# Fitting an antibody to a strand and its flanking helices in YRKL

A strand offers a binder backbone groups that need hydrogen-bond partners, while the helices beside it mix hydrophobic side chains with charged ones. This site on the Campylobacter NAD(P)H oxidoreductase YRKL confronts an antibody Fv with all of that chemistry at once. Nothing here is measured: every structure and outcome is a computed prediction.

Target sequence: MTQVYGGGDIDAAREQELIRAHDALVLQFPLHNFSCPPILKSWIDAVMTHGFAYGRGSDGIAGRKVALAVTAGIKKNDYCPQGRYHFSLREVLTPFELAFKYYFRADYRDFFAFYGAEETPGVDYVSSQDDLECGAREYAEFLRNLG

Starting design: VH: EVQLVESGGGLVQPGGSLRLSCAASGFTFSYGWMNWVRQAPGKGLEWVGEIKPKALSYTTHYAESVKGRFTISRDDSKNSLYLQMNSLKTEDTAVYYCARHRKIYFFVFDLQLGLDPWGQGTTVTVSS VL: DIVMTQTPLSLSVTPGQPASISCKSSQSLVDSNGFNLLNWVLQKPGQSPQRLIYEVSSRSSGVPDRFSGSGSGTDFTLKISRVEAEDVGVYYCMQLLELPTFGQGTKLEIK

Backbone model:
Amino acid sequence: MTQVYGGGDIDAAREQELIRAHDALVLQFPLHNFSCPPILKSWIDAVMTHGFAYGRGSDGIAGRKVALAVTAGIKKNDYCPQGRYHFSLREVLTPFELAFKYYFRADYRDFFAFYGAEETPGVDYVSSQDDLECGAREYAEFLRNLG
Amino acid sequence: EVQLVESGGGLVQPGGSLRLSCAASGFTFSYGWMNWVRQAPGKGLEWVGEIKPKALSYTTHYAESVKGRFTISRDDSKNSLYLQMNSLKTEDTAVYYCARHRKIYFFVFDLQLGLDPWGQGTTVTVSS
Amino acid sequence: DIVMTQTPLSLSVTPGQPASISCKSSQSLVDSNGFNLLNWVLQKPGQSPQRLIYEVSSRSSGVPDRFSGSGSGTDFTLKISRVEAEDVGVYYCMQLLELPTFGQGTKLEIK
């Protein structure tokens, strides 16, 4: 995101063309304040337009594989009915499921999540070597299974 | 499961023509970036060419060794990829594979997952 | 065109021992997003090629942990920590930064 849209306008037509030219779409982001960063929200609003993502005859997202990949700084056990926040991460991510699965009619493939006390930022994150390798291996498998 | 099955190989004389087909199943073919790769007997792999999906106007690119002689096309309604080979030479003798180039878009950048899967191959022999 | 050079071109390895294959490109394989567009492909005897590793180090489904890839820029390495009989075949590195090109292949055999 920052390399292409670091403060610039979003070219919706180009993004839509790129979406149509790939096997799957993955929205990868850190979970900040129980939501996505503003730039991703702006991208969704600019790119998921009438005639492309919704509306009669739209075919840009319908049937297309869409998944989320999130880093959550809060531990997995805190996202449950008996945990600190009383809701699962899936429930926190419901707005994306509603939009992509039900409104845009994507083949919604749920999400992959990194949990824990340590953050997993884009490319600069450093943790124990074993944790990093395990998370990367699981993520690669998730991406591979998107087809 | 995702499958690619090549057909149309055979024996042909130098200067002849041959058309290969690749039947695809298990994925949305119209999104696929499709490739032909060949392997001469006892040799390594050589990329032949690509055809992009409809969203990119079915643009094609070819290895220099086959430009002007080979044409890649596709029929998305039949989930089929084609390789038309004209003016065949003995050095075109090879097993020809079709392969899908897998790509995932991460809003503003892409990840290239490489050629997966590959078909089983079809053999083309060019000899007099 | 980007030239991919593999060494060695042939390996004969005792089962259980490690193996290492080097792949060097004539220019950097780093794309504008910082990804190194280098894959490893395995062709087992009598079979079609199959993707082994993508983006330097990411294993394909079903590829055991004993396979690891590393490197960046122009220098890349595939390692097998303990070679097994099913690992025999020809290993190719492949670049995807431009029109695809392959290394010459490295034949792995069990002695």

Binder residues are marked heavy or light and numbered sequentially along each chain, without an antibody numbering scheme. Each variant is compared with the reference, the best design so far.

In the starting model, CDR-H3 lies along the target strand, with heavy K103 and Y105 pairing backbone to backbone with target D23, A24 and V26. CDR-H2 meets the helix around target A21, and the light chain faces the helix bearing target R137 and R144.

## CDR-L2 and the target's C-terminal helix

Due to light R59W, the predicted interaction is reinforced. The original CDR-L2 arginine sits near the like charge of target R137, and its backbone hydrogen-bonds to target R144. Tryptophan instead rests against R137. The backbone bond goes, but light S61 now bonds to R144, and heavy R102 to the backbone of target L143. Replacing repulsion with a broad, neutral surface probably explains the gain. This variant becomes the reference.

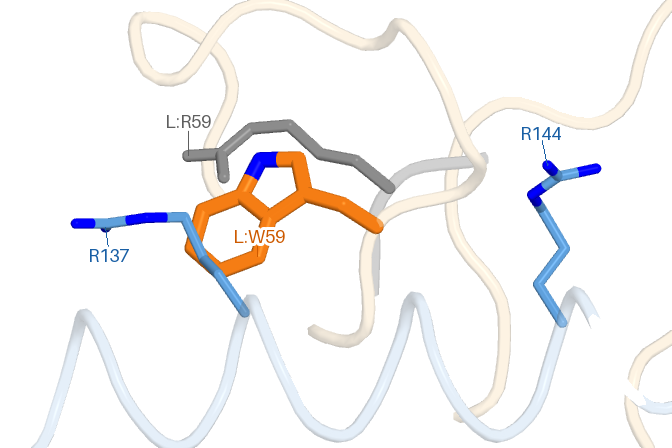
Light R59W beside target R137 and R144, with the old side chain in gray, the new one in orange and target residues in blue. Throughout, dashed lines are the polar contacts of just the one model drawn; a bond that most other predictions lack is treated as absent in the text.

## The heavy loops around the target strand

The modelled effect of heavy Y31W+F107L+D110S on binding, judged against the reference, is an improvement. In CDR-H1, tryptophan keeps the tyrosine's contact with target R64 and extends to G63. In CDR-H3, heavy F107 touches target L27, I39, L40 and W43, of which leucine retains L27 and W43. Heavy S110 stays against target H22 and adds a hydrogen bond that the aspartate lacks. Elsewhere, heavy R102 loses its bond to target L143 and its packing against R144, and heavy V108 leaves target Y5. This comparison cannot divide the credit, and all three substitutions pass into the new reference.

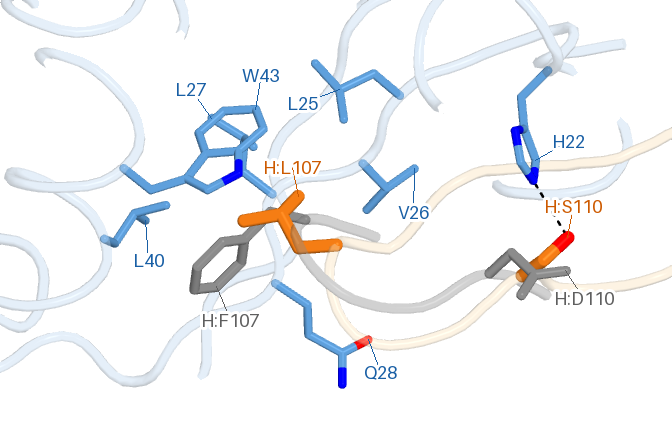
Heavy F107L+D110S among target residues including H22, L27, L40 and W43.

Upon heavy W31L+I104L+S110V, the complex is predicted to form far less readily. In the reference, heavy W31 covers target G63 and R64, heavy I104 nestles among target A24, V26, L143 and L146, and heavy S110 bonds to target H22. The variant cannot be placed reliably, so there are no new contacts to explain the loss. Valine lacks serine's hydroxyl and leucine branches differently from isoleucine, but either cause is conjecture. The reference stays.

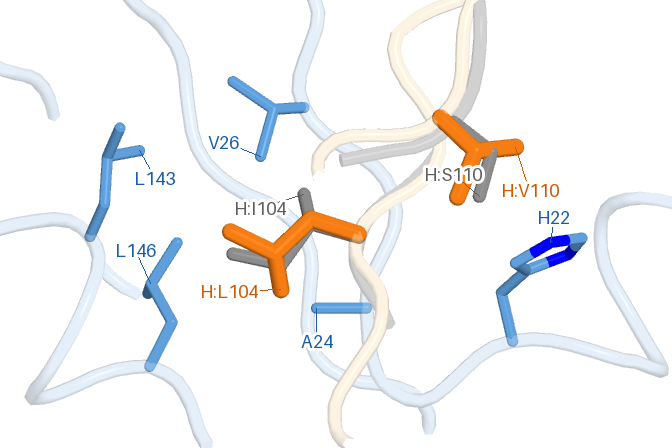
Heavy I104L+S110V with target H22, A24, V26, L143 and L146.

Against the target, the heavy V108I form is expected to perform on a par with the reference. This CDR-H3 valine has no persistent partner, whereas the longer isoleucine reaches target M1 and V4. Contact with the target's N-terminus apparently adds little, and the substitution is not kept.

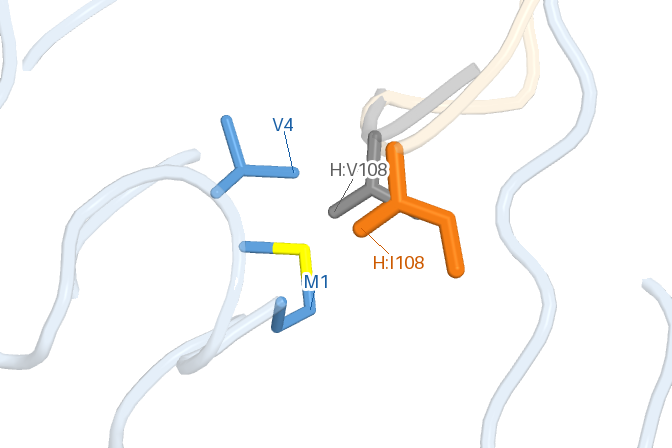
Heavy V108I with target M1 and V4.

The computed interaction between the target and the heavy A55Y+L56R+Y105S variant suffers greatly. In the reference CDR-H2, heavy A55 touches target R20, and heavy L56 touches target E17 and A21. Heavy Y105 lies among target E15, L18, I19, H22 and L25 and hydrogen-bonds to E15. The variant yields no trustworthy binding geometry. Serine would leave most of the ring's space empty, a plausible cause, though the larger CDR-H2 side chains may contribute. None is retained.

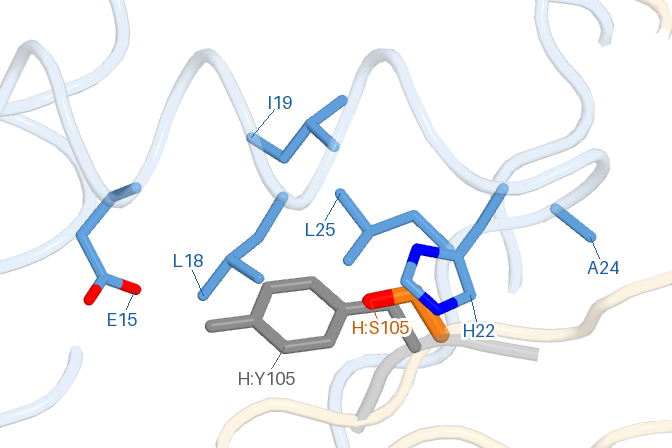
Heavy Y105S with target E15, L18, I19, H22, A24 and L25.

Applied to this binder, heavy I104M+Y105L+L107F is predicted to be strongly detrimental to binding. Methionine meets the same target residues as isoleucine. Heavy L105 preserves the strand pairing and hydrophobic neighbours but loses target E15, hydrogen bond included. Heavy F107 keeps target W43 and trades L27 for I39 and L40, while the backbone of light W59 gains a bond to target R144. Intact backbone pairing is evidently not enough. The lost E15 bond is a suspect, although the substitutions are not separated, and the reference stands.

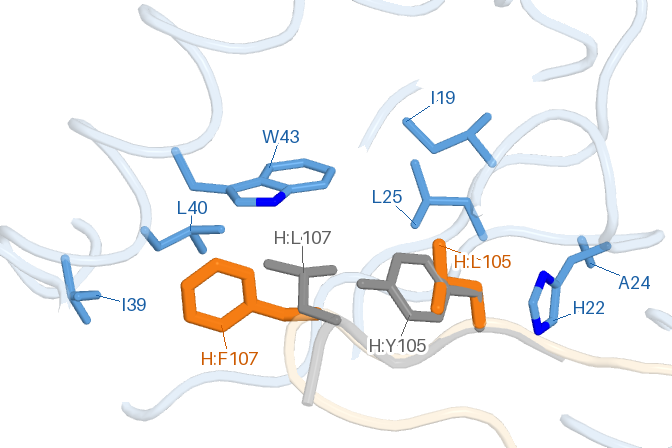
Heavy Y105L+L107F with target I19, H22, A24, L25, I39, L40 and W43.

Due to heavy W31I+Y105F with light F35L, the modelled interaction is severely undermined. Heavy F105 keeps the ring and backbone pairing but, lacking a hydroxyl, no longer engages target E15. Heavy I31 touches target D23 in place of G63 and R64, and heavy L56 loses target E17. Light position 35, in CDR-L1, has no lasting contact in either form. The recurring loss of E15 suggests that the tyrosine hydroxyl matters, though the other substitutions may share the blame. The variant is dropped.

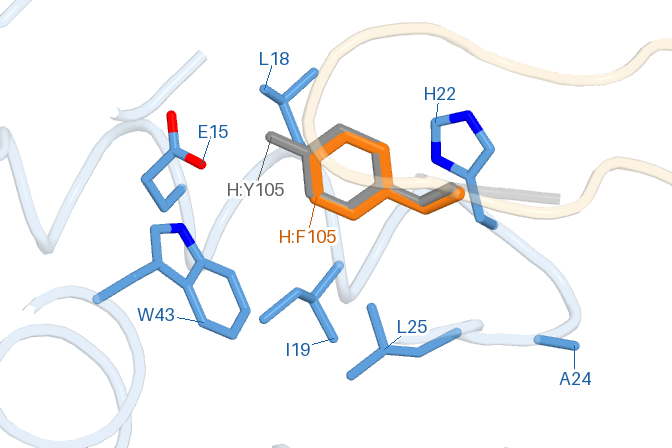
Heavy Y105F with target E15, L18, I19, H22, A24, L25 and W43.

## CDR-H3 near target H22 and Q28

The predicted effect of heavy K103N on binding, judged against the reference, is neutral. Asparagine keeps lysine's contact with target H22 and its main-chain bonds to D23, and adds a side-chain bond to the D23 backbone. Meanwhile heavy L56 loses target E17, and heavy I104 loses target L146. These changes may cancel, or the position may work mainly through its backbone. Lysine stays.

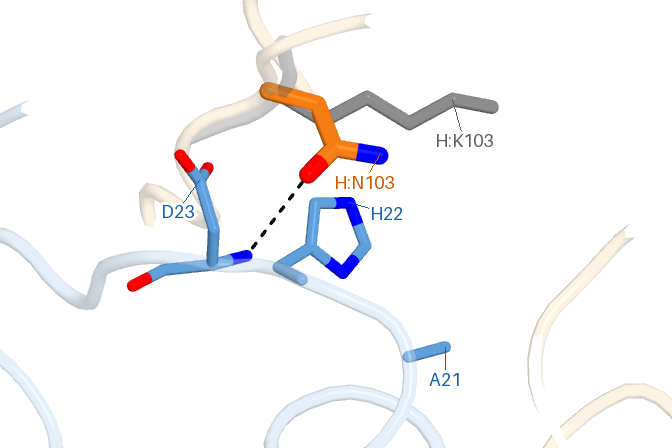
Heavy K103N with target A21, H22 and D23.

Upon heavy S110Y, the complex is expected to form much less readily. Tyrosine still touches target H22, but serine's hydrogen bond to it disappears. A hydroxyl at the end of a bulky ring probably cannot take the place of one close to the backbone. This lone substitution supports a small polar residue here, and serine remains.

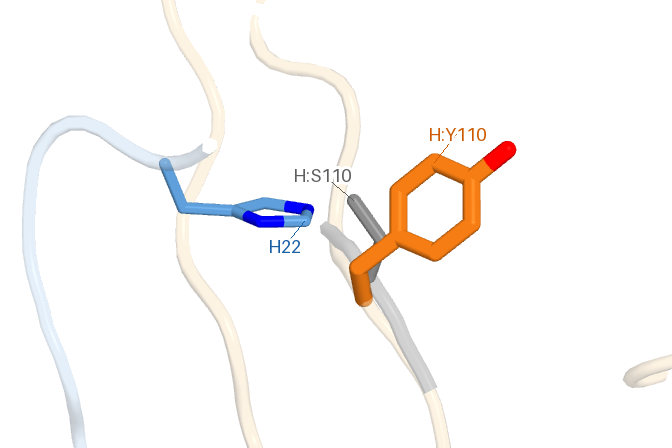
Heavy S110Y beside target H22.

The predicted interaction between the target and the heavy F106K variant suffers badly. Phenylalanine lies against target V26, Q28 and L143, spanning strand and helix. Lysine keeps V26 and Q28 and hydrogen-bonds to target Q28 and Y139, but gives up L143. The new bonds seem unable to repay losing the ring and placing a charge among hydrophobic neighbours. Phenylalanine is retained.

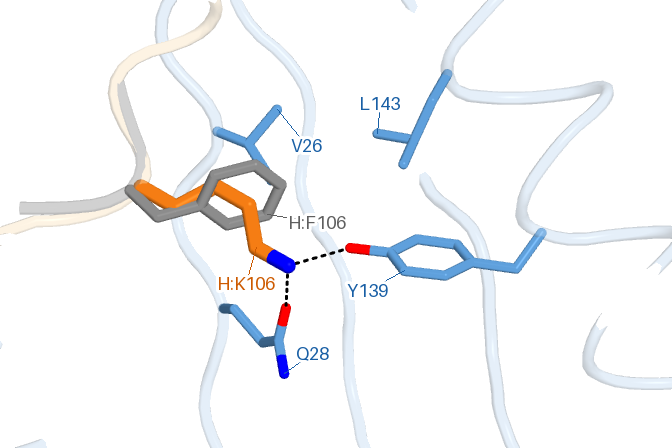
Heavy F106K with target V26, Q28, Y139 and L143.

## CDR-H1, CDR-H2 and the target arginines

Applied to the reference, heavy W31E is predicted to be detrimental to binding. Glutamate replaces tryptophan's packing over target G63 and R64 with a salt bridge to R64, and heavy L56 loses target E17. A surface ion pair competes with water, which may make it worth less than a ring lying against the arginine. The substitution is set aside.

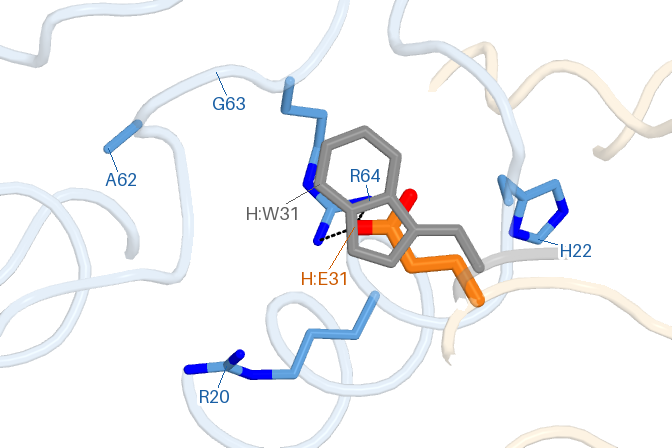
Heavy W31E with target R20, H22, A62, G63 and R64.

Due to heavy A55D, the computed interaction is undermined. Aspartate maintains alanine's contact with target R20 and adds a salt bridge, while neighbouring heavy L56 loses target E17. The cost of stripping water from the carboxylate, or repulsion from E17, could outweigh the bridge, but the contacts do not settle this. Alanine stays.

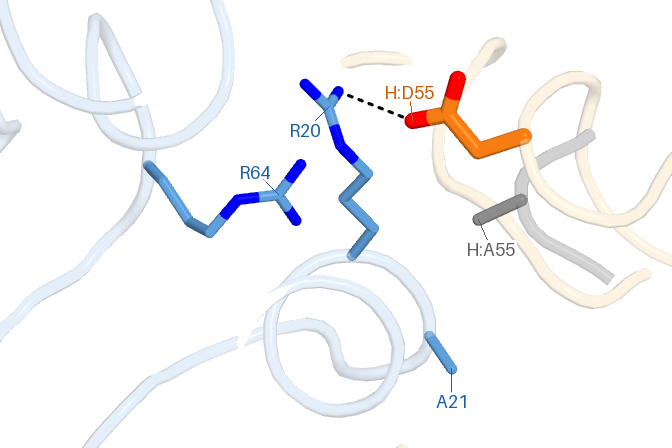
Heavy A55D with target R20, A21 and R64.

## Aromatic positions across both chains

The expected effect of heavy F106Y with light Y54D+W59Y on binding is a reduction. Heavy Y106 keeps phenylalanine's partners and adds a hydrogen bond to target Y139. Light Y54, a framework residue, only grazes target A140, whereas aspartate forms a salt bridge with target R144. Light Y59 holds on to target R137 and also reaches A136. The contacts look richer and do not explain the decline, nor can it be assigned to one substitution. The reference is unchanged.

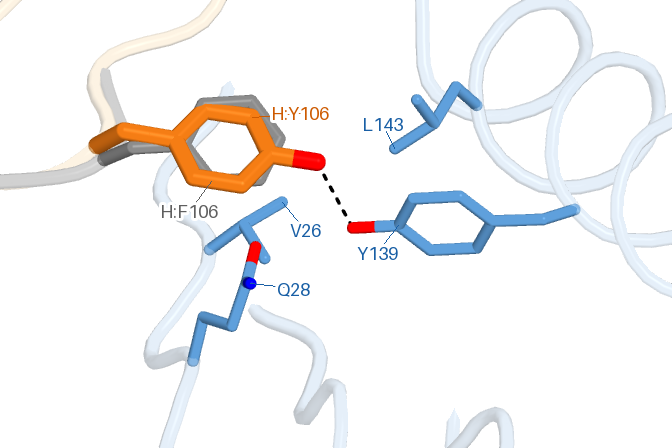
Heavy F106Y with target V26, Q28, Y139 and L143.

Against the target, the heavy W31Y form is predicted to perform about as well as the reference. Restoring the starting tyrosine gives up target G63 but keeps R64. Either ring appears adequate, which suggests that the earlier gain from heavy Y31W+F107L+D110S comes mainly from one or both CDR-H3 substitutions. Tryptophan remains in the reference.

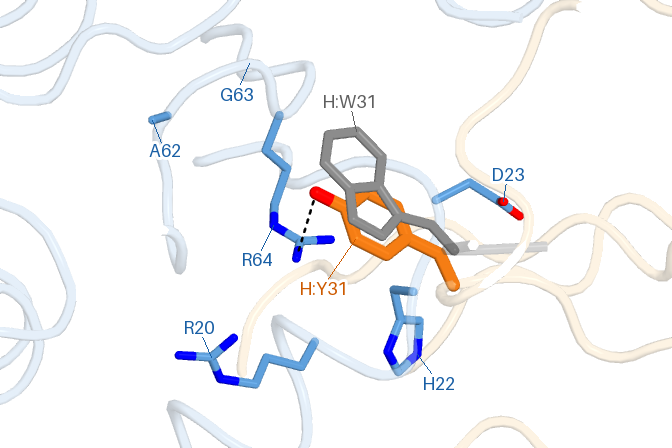
Heavy W31Y with target R20, H22, D23, A62, G63 and R64.

The modelled interaction between the target and the variant carrying heavy W31Y+L107F with light W59R suffers. Heavy Y31 again touches only target R64. Heavy F107 keeps target W43 but exchanges L27 for M1 and L40. Light R59 gives up packing against target R137 and regains its backbone bond to R144, while heavy P53 picks up target A21. Since heavy W31Y alone is neutral, the loss probably lies with one or both of the other reversions, consistent with the earlier benefit of light R59W. None is kept.

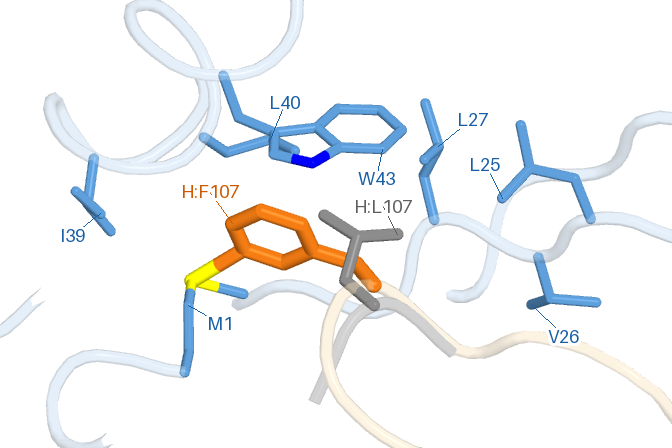
Heavy L107F with target M1, L25, V26, L27, I39, L40 and W43.

## The whole interface

The best design overall carries heavy Y31W+F107L+D110S and light R59W. It is predicted to bind far better than the starting design, with moderate confidence in the modelled interface.

Final design: VH: EVQLVESGGGLVQPGGSLRLSCAASGFTFSWGWMNWVRQAPGKGLEWVGEIKPKALSYTTHYAESVKGRFTISRDDSKNSLYLQMNSLKTEDTAVYYCARHRKIYFLVFSLQLGLDPWGQGTTVTVSS VL: DIVMTQTPLSLSVTPGQPASISCKSSQSLVDSNGFNLLNWVLQKPGQSPQRLIYEVSSWSSGVPDRFSGSGSGTDFTLKISRVEAEDVGVYYCMQLLELPTFGQGTKLEIK

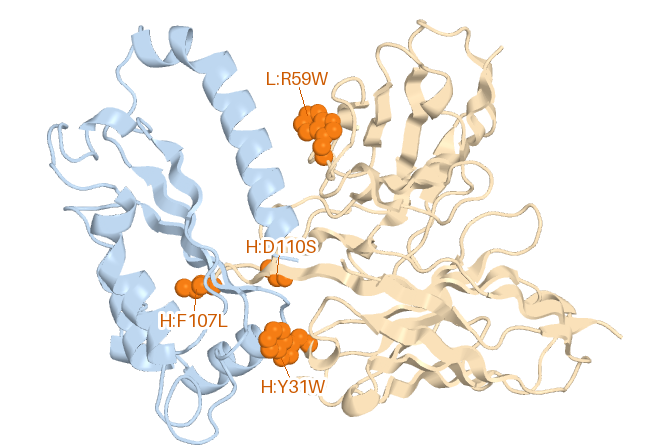
The final complex, with the target in pale blue, the binder in pale orange and side chains that differ from the start as orange spheres.

The predictions favor a CDR-H3 that pairs with the target strand and fills the hydrophobic surfaces on both sides. Heavy F106 suits target V26 and L143 far better than lysine does, and heavy S110 offers target H22 a compact hydrogen-bond partner. Heavy Y105, with its ring and its bond to target E15, and the aliphatic heavy I104 and L107 also look worth preserving, though that evidence comes from combined substitutions. Heavy 103 tolerates asparagine, and heavy 108 isoleucine.

Around this core, the models prefer neutral packing against the target's arginines: tryptophan at light 59 for R137, tryptophan or tyrosine at heavy 31 for R64, and alanine at heavy 55 for R20. They disfavor arginine facing target R137, a bulky ring at heavy 110, and acidic residues at heavy 31 or 55, even when these form salt bridges.